# Side-chain variants of a minibinder against a Rothia UPF0102 protein

The target is the UPF0102 protein DIS77_09290 from Rothia.

Target sequence: MSRTLTDTTPTQVGRWGEDIALTILRCNSYAMLERNWRPHTEPGSEPIRGEIDLVMIDPEMNLVFVEVKTRSSELFGHPLEAISRDKSRKLRALAYAWSRSHDTQDYRSMRIDAVSICGKPQHFTFEHLTGVA

Starting binder sequence: PRKVNAQQAFEEILRVQEEIQKEFGKRVRIIAEATKKQSTADVYASPEVAEKVQAVANAFKVRKNLPITYKATLLSKKRARVHIVLPAVPESEV

A model of the two together, with the target as the first chain:
Amino acid sequence: MSRTLTDTTPTQVGRWGEDIALTILRCNSYAMLERNWRPHTEPGSEPIRGEIDLVMIDPEMNLVFVEVKTRSSELFGHPLEAISRDKSRKLRALAYAWSRSHDTQDYRSMRIDAVSICGKPQHFTFEHLTGVA
Amino acid sequence: PRKVNAQQAFEEILRVQEEIQKEFGKRVRIIAEATKKQSTADVYASPEVAEKVQAVANAFKVRKNLPITYKATLLSKKRARVHIVLPAVPESEV
């Protein structure tokens, strides 16, 4: 998926993938705190571009920021590849922005995860990588 | 063994996958698959870790009384795959 973080409307494929990722995480007792969150840019501040696909709290009270990648190919692809250095920096900046704007949220630690989903609703593969950035 | 429908098979595969990931951390990579007939997890690891993964899968199978099967395949001298399968039955048979 090349959701460029340029504020395009989510496609049907991207929304399907995020729904599946949320289902997977909730089955493992993660709870959703936010979906498709964008920071507010204050005047005079350096803008933070992009959005966080999912903000979750896991069963051990860790704050988890999740990047979701979806492909609708009928051929199942390779396992999720590592997030690029540029994307990792952006995700870390977004995660810190979220935590600063939600200082009442209780949590033990923060991490960034990725979920890759490939296929269709009735037949898909997925991979969940923890601590990717 | 306990019969499960497709949704239950998916959920139980997610649970065994989480146990494996928690125990072995970065020493494993796991790709799961969900279909109407079954759910699976493919665990990639060193051959030594793959043996331990099979022990975890077996313990989960016994504890949950599930018809899980698993098979290790050597991919190279340093890499193996454990294929874990939980078949699903139609909802009416659960």
């Amino acid at each position: 998926m090349s959701r460029t973080l340029t504020d395009t409307t989510p496609t049907q494929v991207g929304r399907w993938g995020e729904d599946i990722a949320l289902t997977i995480l909730r089955c493992n007792s993660y709870a959703m705190l936010e979906r498709n969150w964008r920071p507010h840019t204050e005047p005079g501040s350096e803008p933070i571009r992009g959005e966080i696909d999912l903000v979750m709290i896991d069963p051990e009270m860790n704050l988890v920021f999740v990047e979701v990648k979806t492909r609708s190919s009928e051929l199942f692809g390779h396992p999720l590849e590592a997030i690029s250095r540029d994307k990792s920096r952006k995700l870390r900046a977004l995660a810190y922005a979220w935590s600063r704007s939600h200082d009442t949220q209780d949590y033990r630690s923060m991490r960034i995860d990725a979920v890759s989903i490939c296929g269709k609703p009735q037949h898909f593969t997925f991979e969940h990588l923890t601590g990717v950035a | 063994p306990r019969k499960v429908n497709a949704q239950q098979a998916f959920e139980e595969i997610l649970r065994v996958q989480e146990e494996i990931q928690k125990e072995f951390g970065k020493r494993v990579r796991i790709i799961a698959e969900a279909t109407k007939k079954q759910s699976t997890a493919d665990v990639y690891a060193s051959p030594e870790v793959a043996e331990k993964v099979q022990a975890v899968a077996n313990a989960f199978k016994v504890r949950k009384n599930l018809p899980i099967t698993y098979k290790a395949t050597l991919l190279s001298k340093k890499r193996a795959r454990v294929h874990i399968v939980l078949p699903a039955v139609p909802e009416s048979e659960v």

All structures and outcomes here are computed predictions, not laboratory measurements.

## 1. Glu18Gly

The starting design is the first reference, and any variant that outranks the reference takes its place. Glu18Gly removes a side chain in the binder's first helix that rests against target Asn28. Carrying this mutation, the binder is predicted to attach far more firmly, and the variant becomes the reference.

Gly18 hardly reaches Asn28, while binder Phe10 and Gln17 lose contact with target Ile24 and Phe126, respectively. Since the gain comes without new contacts, the glutamate may have been crowding the target helix or partly burying its charge.

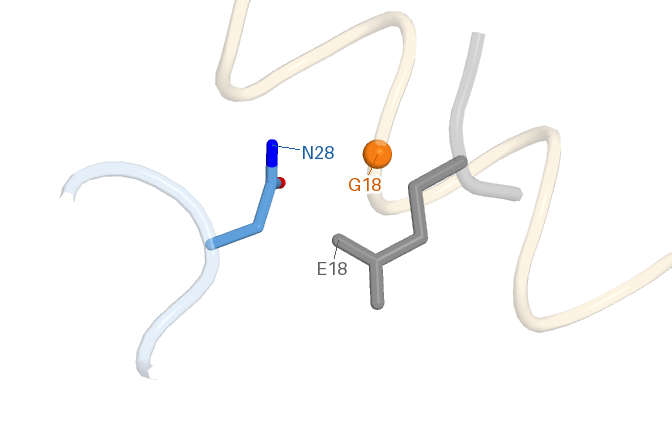
Glu18Gly beside target Asn28, with the old side chain in gray, the new residue in orange and the target in blue. The close-ups each come from a single predicted structure, whose polar contacts are dashed; the description keeps to bonds found in a majority of the models.

## 2. Phe10Tyr and Thr35Leu

Phe10, in the binder's first helix, lies against target Phe124 and Phe126, and Thr35, in its first strand, touches target His123. For predicted binding, Phe10Tyr with Thr35Leu is very harmful, and neither is kept.

No reliable bound arrangement emerges. The added hydroxyl may suit the target's nonpolar rings poorly, but this pair cannot separate the two effects.

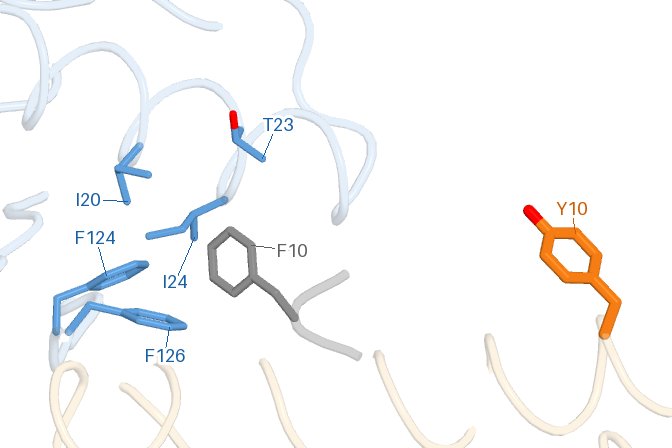
Phe10Tyr overlaid on the reference pose, with target Ile20, Thr23, Ile24, Phe124 and Phe126.

## 3. Leu14Tyr and Glu33Met

Binder Leu14 sits on the helix among target Thr23, Ile24, Cys27 and Phe126. Glu33, on the binder strand, hydrogen-bonds to target His123 and touches Thr125. With Leu14Tyr and Glu33Met, the binder is expected to grip much worse, so the reference stands.

Tyr14 reaches target Asn28 and hydrogen-bonds to His128, but leaves Thr23 and Cys27. Met33 keeps only Thr125, and binder Lys26 loses its hydrogen bond to the backbone of target Thr130. The larger ring may fit poorly against the target helix, although the lost bonds could also matter.

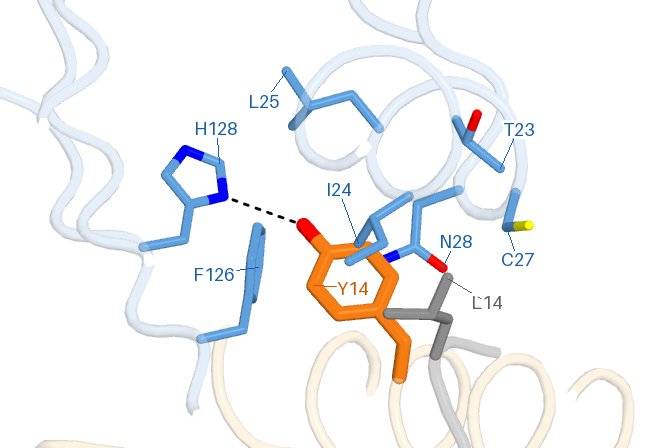
Leu14Tyr among target Thr23, Ile24, Cys27, Asn28, Phe126 and His128.

## 4. Ala32Gly and Thr35Gln

Both mutations lie in the binder's first strand. Ala32 contacts target Phe126 and shares a backbone hydrogen bond with it, while Thr35 rests on target His123. Predicted binding by this variant surpasses that of the reference, and both mutations are carried forward.

Gly32 keeps the backbone bond but gives up the packing, and Gln35 still meets His123. Binder Phe10 gains target Thr23, while binder Lys36 leaves target Gln122. Removing a methyl group may let the strand settle more comfortably beside Phe126, though the pair alone does not establish which mutation helps.

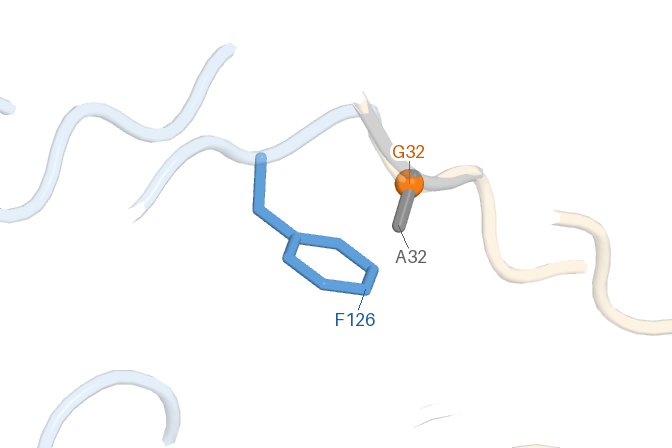
Ala32Gly next to target Phe126.

## 5. Ile31Tyr and Glu33Trp

On the binder strand, Ile31 only grazes target Phe126 and Glu127, whereas Glu33 engages target His123 and Thr125. Carrying Ile31Tyr and Glu33Trp, the binder is predicted to attach far less firmly, and the pair is dropped.

Tyr31 lies against target His78, Pro79 and Glu127. Trp33 retains the glutamate's partners, including a hydrogen bond to His123, and adds target Phe76. These contacts do not explain the loss, and they show that touching more of the target need not improve a design.

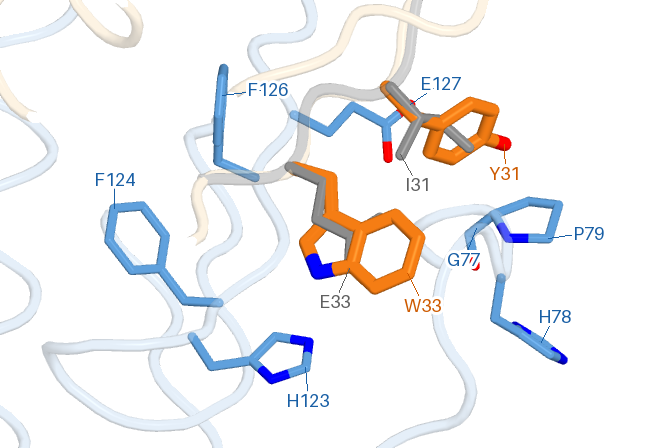
Ile31Tyr and Glu33Trp with target residues including His78, Pro79, His123 and Glu127.

## 6. Glu33Ser

Glu33Ser shortens the binder side chain that hydrogen-bonds to target His123 and lies across both His123 and Thr125. For predicted binding, the mutation is inconsequential, and the reference keeps Glu33.

Ser33 touches only Thr125. The bond to His123 therefore seems dispensable, perhaps because water can satisfy the same polar groups. Its loss becomes a less likely explanation for variant 3.

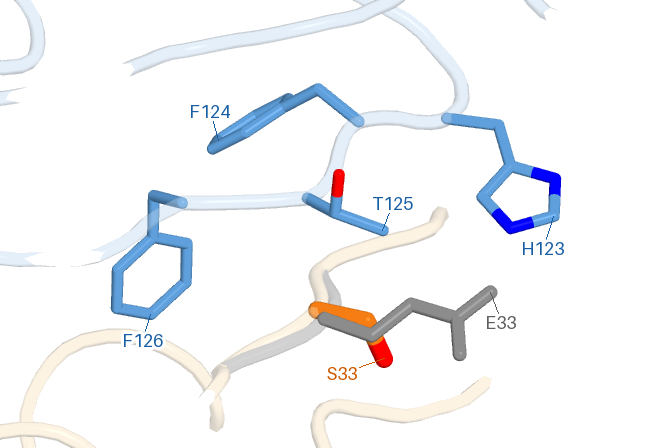
Glu33Ser opposite target His123, Phe124, Thr125 and Phe126.

## 7. Phe10Tyr

Phe10Tyr, now on its own, adds a hydroxyl to the binder ring that nestles against target Thr23, Phe124 and Phe126. With this mutation, the modelled grip is much worse, and Phe10 stays.

The binder can no longer be placed with confidence. A hydroxyl in a largely nonpolar site needs both extra room and a hydrogen-bond partner, and it probably lacks one or both here. This mutation is enough to account for variant 2, leaving the effect of Thr35Leu unknown.

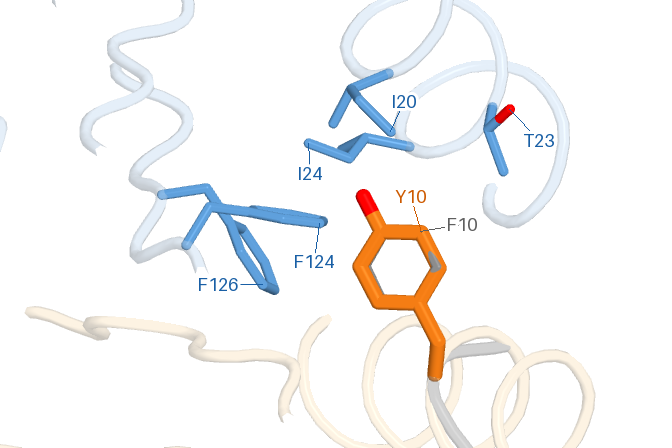
Phe10Tyr superimposed on the reference pose, near target Ile20, Thr23, Ile24, Phe124 and Phe126.

## 8. Glu11Ser and Arg29Lys

Glu11 in the binder helix leans on target Cys27, and Arg29 in the binder strand forms a salt bridge with target Glu127. Computed binding by the Glu11Ser and Arg29Lys variant trails that of the reference, which is retained.

Both new side chains only brush those partners. Binder Arg15 picks up Cys27, but binder Phe10 and Leu14 lose target Thr23. Lysine preserves the charge, yet its shorter reach may cost it the salt bridge. Either that or the altered helix packing could underlie the decline.

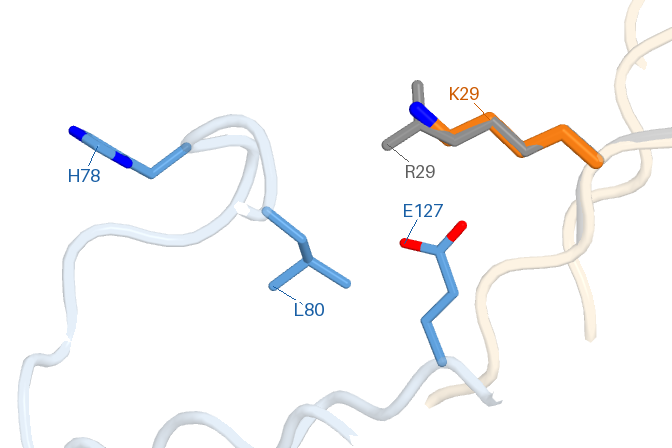
Arg29Lys with target His78, Leu80 and Glu127.

## 9. Phe10Asn and Gln35Glu

Phe10Asn puts a small amide in place of the binder ring that meets target Thr23, Phe124 and Phe126. Gln35Glu introduces a negative charge where the binder touches target His123. Carrying both, the binder is expected to attach far less firmly, and neither is adopted.

The pose is too uncertain for contacts to be assigned. Loss of nonpolar packing at position 10 is a plausible cause, given its sensitivity in variant 7, but Glu35 may contribute.

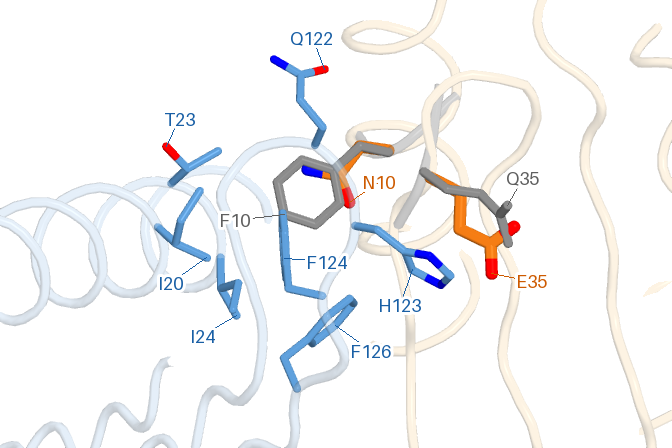
Phe10Asn and Gln35Glu overlaid on the reference pose, with target residues including Thr23, His123, Phe124 and Phe126.

## 10. Leu14Tyr and Arg29His

Binder Leu14 contacts target Thr23, Ile24, Cys27 and Phe126, and binder Arg29 pairs with the charge of target Glu127. For modelled binding, Leu14Tyr with Arg29His is strongly harmful, and the reference is unchanged.

Tyr14 again trades Thr23 and Cys27 for target Asn28 and a hydrogen bond to His128. His29 hydrogen-bonds to Glu127 in place of the salt bridge. Two large losses now share Tyr14, which suggests that it is too bulky, although neither variant tests it alone.

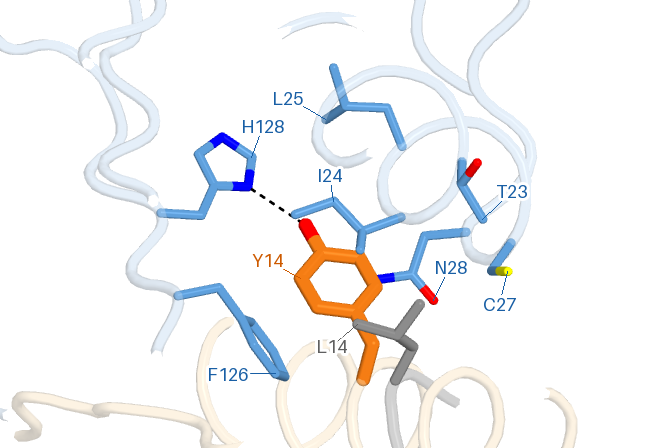
Leu14Tyr beside target Thr23, Ile24, Cys27, Asn28, Phe126 and His128.

## 11. Ala34Met and Gln35Ser

Ala34 on the binder strand touches target Phe124 and hydrogen-bonds to it backbone to backbone, while binder Gln35 meets target His123. With Ala34Met and Gln35Ser, the binder is predicted to grip about the same, and neither is carried forward.

All these contacts persist, and binder Gln17 gains target Phe126. Position 34 probably tolerates the longer side chain because its hydrogen bond uses only main-chain atoms.

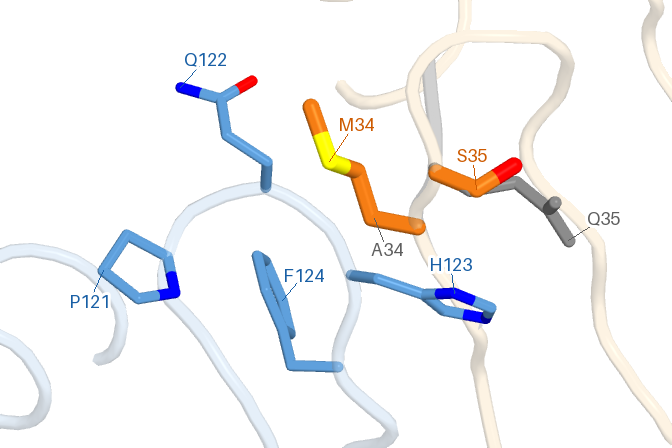
Ala34Met and Gln35Ser alongside target Pro121, Gln122, His123 and Phe124.

## 12. Arg29Lys and Gly32Asp

Binder Arg29 supplies the salt bridge to target Glu127, and binder Gly32 bonds to the backbone of target Phe126. Predicted binding by the Arg29Lys and Gly32Asp variant falls far behind that of the reference, so it is set aside.

No dependable pose is obtained. Lys29 accompanied a milder loss in variant 8, so suspicion falls on Asp32, which would bring bulk and charge close to the Phe126 ring. The two mutations could also act together.

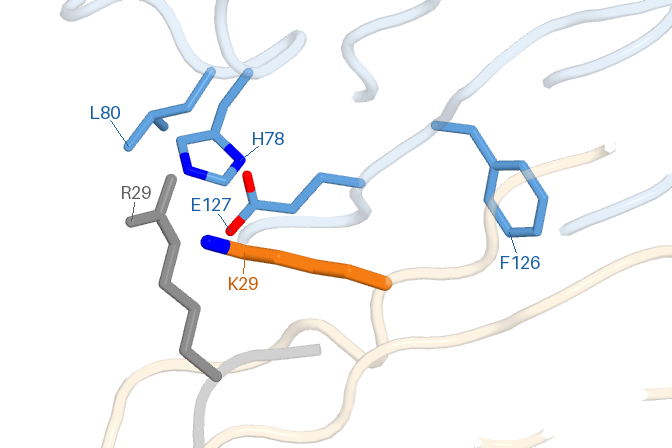
Arg29Lys overlaid on the reference pose, with target His78, Leu80, Phe126 and Glu127.

## 13. Phe10Tyr and Arg29Lys

This variant alters both the binder ring that lies against target Thr23, Phe124 and Phe126 and the arginine paired with target Glu127. Carrying Phe10Tyr and Arg29Lys, the binder is predicted to attach much less firmly, and the reference holds.

As with the other Tyr10 variants, its placement is uncertain. Tyrosine alone produces this result, so little can be inferred about the lysine.

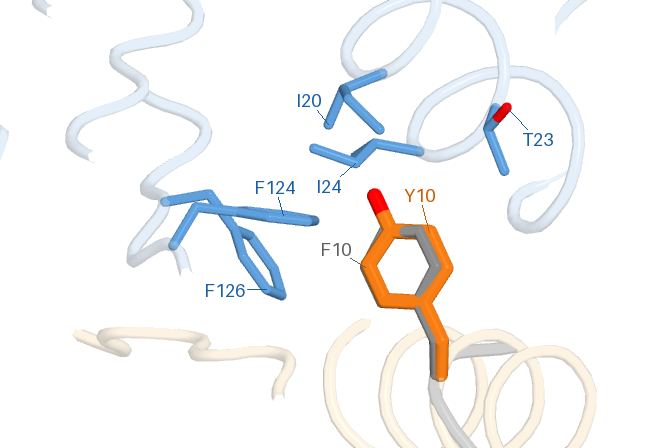
Phe10Tyr placed on the reference pose among target Ile20, Thr23, Ile24, Phe124 and Phe126.

## 14. Gln17Met and Gln35Thr

Gln17 in the binder helix makes only glancing contact with target Phe126, and binder Gln35 rests on target His123. For computed binding, Gln17Met with Gln35Thr is very harmful, and both are discarded.

The binder shifts, with Met17 against target Phe124 and Thr35 lacking a steady partner. Binder Arg15, Gln21 and Lys26 gain target Cys27, Phe126 and Leu129, respectively, but binder Phe10 loses Thr23 and Phe126, and Glu11 loses Cys27. Methionine may compete for the aromatic patch and draw Phe10 out of position.

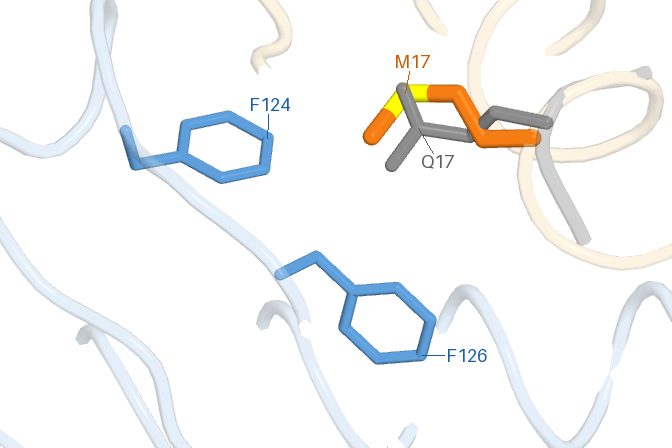
Gln17Met near target Phe124 and Phe126, with the reference binder overlaid on the variant's pose.

## 15. Gln35Thr

Gln35Thr alone restores the starting residue where the binder strand touches target His123. With it, the expected grip is about the same, and the reference keeps Gln35.

Thr35 maintains that contact, and binder Lys36 regains target Gln122. Because threonine and glutamine appear interchangeable here, the loss in variant 14 most likely comes from Gln17Met, and the gain in variant 4 from Ala32Gly.

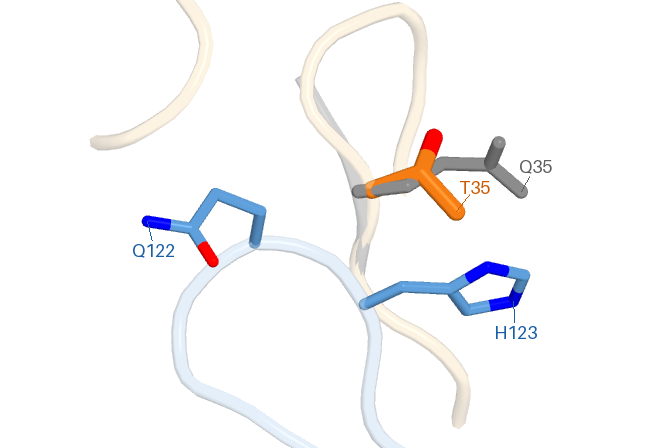
Gln35Thr beside target Gln122 and His123.

## 16. Leu14Ala and Ile31Gln

Leu14Ala trims the binder side chain that meets target Thr23, Ile24, Cys27 and Phe126. Ile31Gln replaces a strand residue that scarcely reaches target Phe126 and Glu127. Predicted binding by this variant surpasses that of the reference, and it becomes the new reference.

Ala14 keeps Ile24, its backbone hydrogen-bonds to target Asn28, and Gln31 rests on target Thr125. Binder Phe10, Arg15 and Gln17 gain target Ile24, Cys27 and Phe126, respectively. A small residue at position 14 may let the helices approach more closely, consistent with the losses seen with tyrosine, but the credit belongs to the pair.

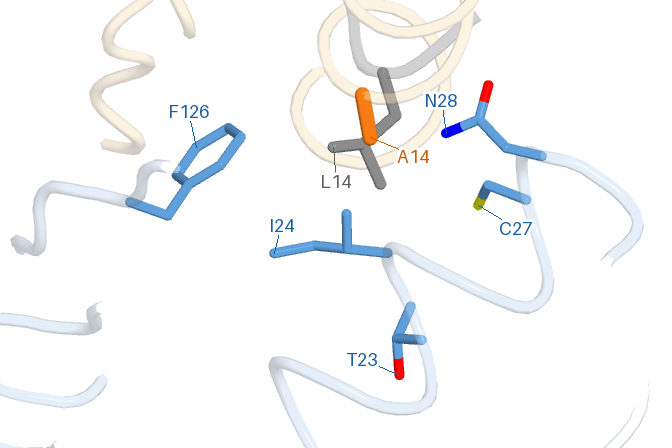
Leu14Ala with target Thr23, Ile24, Cys27, Asn28 and Phe126.

## 17. Ala72Lys

Ala72 lies in the binder's third strand and has no persistent contact with the target. Carrying Ala72Lys, the binder is predicted to attach with about equal firmness, and Ala72 is retained.

Lys72 finds no steady partner either, so its added length and charge presumably fall outside the interface.

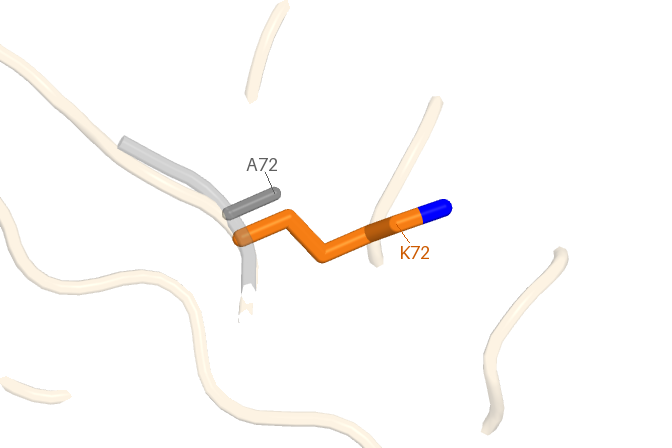
Ala72Lys, with no target residue near enough to be shown.

## 18. Ala34Ser

Ala34Ser adds a hydroxyl to the binder residue that touches target Phe124 and bonds to its backbone. For modelled binding, the mutation is inconsequential, and the reference stays.

Ser34 preserves both interactions. Together with Met34 in variant 11, this suggests that backbone pairing matters more here than side-chain identity.

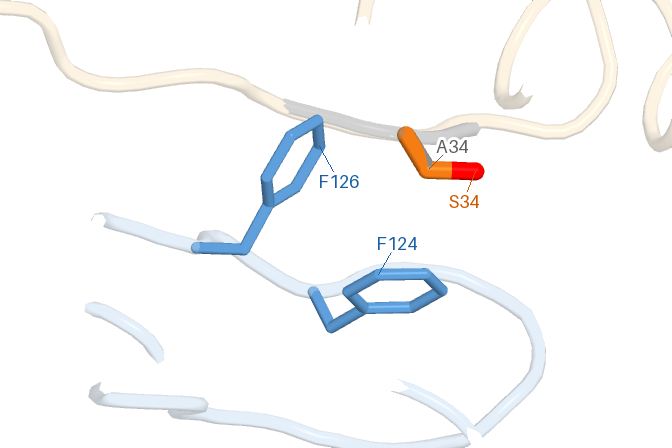
Ala34Ser near target Phe124 and Phe126.

## 19. Gly18Thr and Arg29Tyr

Binder Gly18 lies just within reach of target Asn28, and binder Arg29 rests against target Glu127 in a salt bridge. With Gly18Thr and Arg29Tyr, the binder is predicted to grip worse, and neither is kept.

Each new residue touches and hydrogen-bonds to its predecessor's partner. Binder Gln31 also bonds to Glu127, and binder Arg15 to the backbone of target Cys27. These bonds may fail to offset the lost charge pairing or renewed crowding at position 18, since polar groups must shed water to form them.

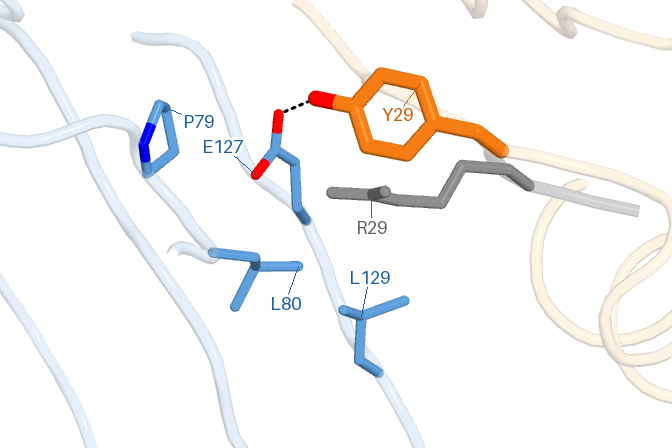
Arg29Tyr with target Pro79, Leu80, Glu127 and Leu129.

## What the target favors

The best design is variant 16, which is predicted to bind far better than the start and has a confidently modelled interface. It carries Leu14Ala, Glu18Gly, Ile31Gln, Ala32Gly and Thr35Gln.

Final binder sequence: PRKVNAQQAFEEIARVQGEIQKEFGKRVRIQGEAQKKQSTADVYASPEVAEKVQAVANAFKVRKNLPITYKATLLSKKRARVHIVLPAVPESEV

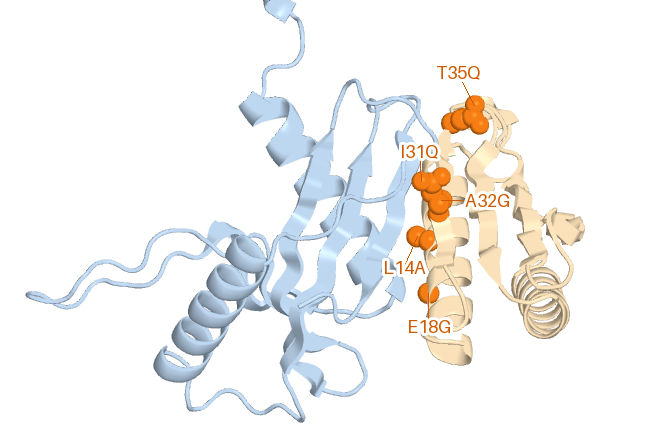
The final complex, with the target in pale blue, the binder in pale orange and the side chains that differ from the start as orange spheres.

The predictions favor a binder helix that sets Phe10 into the patch formed by target Ile20, Thr23, Ile24, Phe124 and Phe126, where even tyrosine is poorly tolerated. Nearby they favor small residues facing the target helix: glycine at binder position 18 and, in company with Gln31, alanine at 14. Glutamine is preferred to methionine at 17.

On the binder strand, they favor backbone pairing of positions 32 and 34 with target Phe126 and Phe124, with glycine at 32. Arg29 opposite target Glu127 seems worth keeping, although it is never changed alone. Binder positions 33 to 35 are more permissive, accepting serine at 33, serine or methionine at 34, and serine or threonine at 35.

The predictions disfavor glutamate at 18 and, on the weaker evidence of paired mutations, asparagine at 10, tyrosine at 14, aspartate at 32 and large aromatics at both 31 and 33. Overall, they favor one well-seated phenylalanine and a paired strand, with little bulk between binder and target.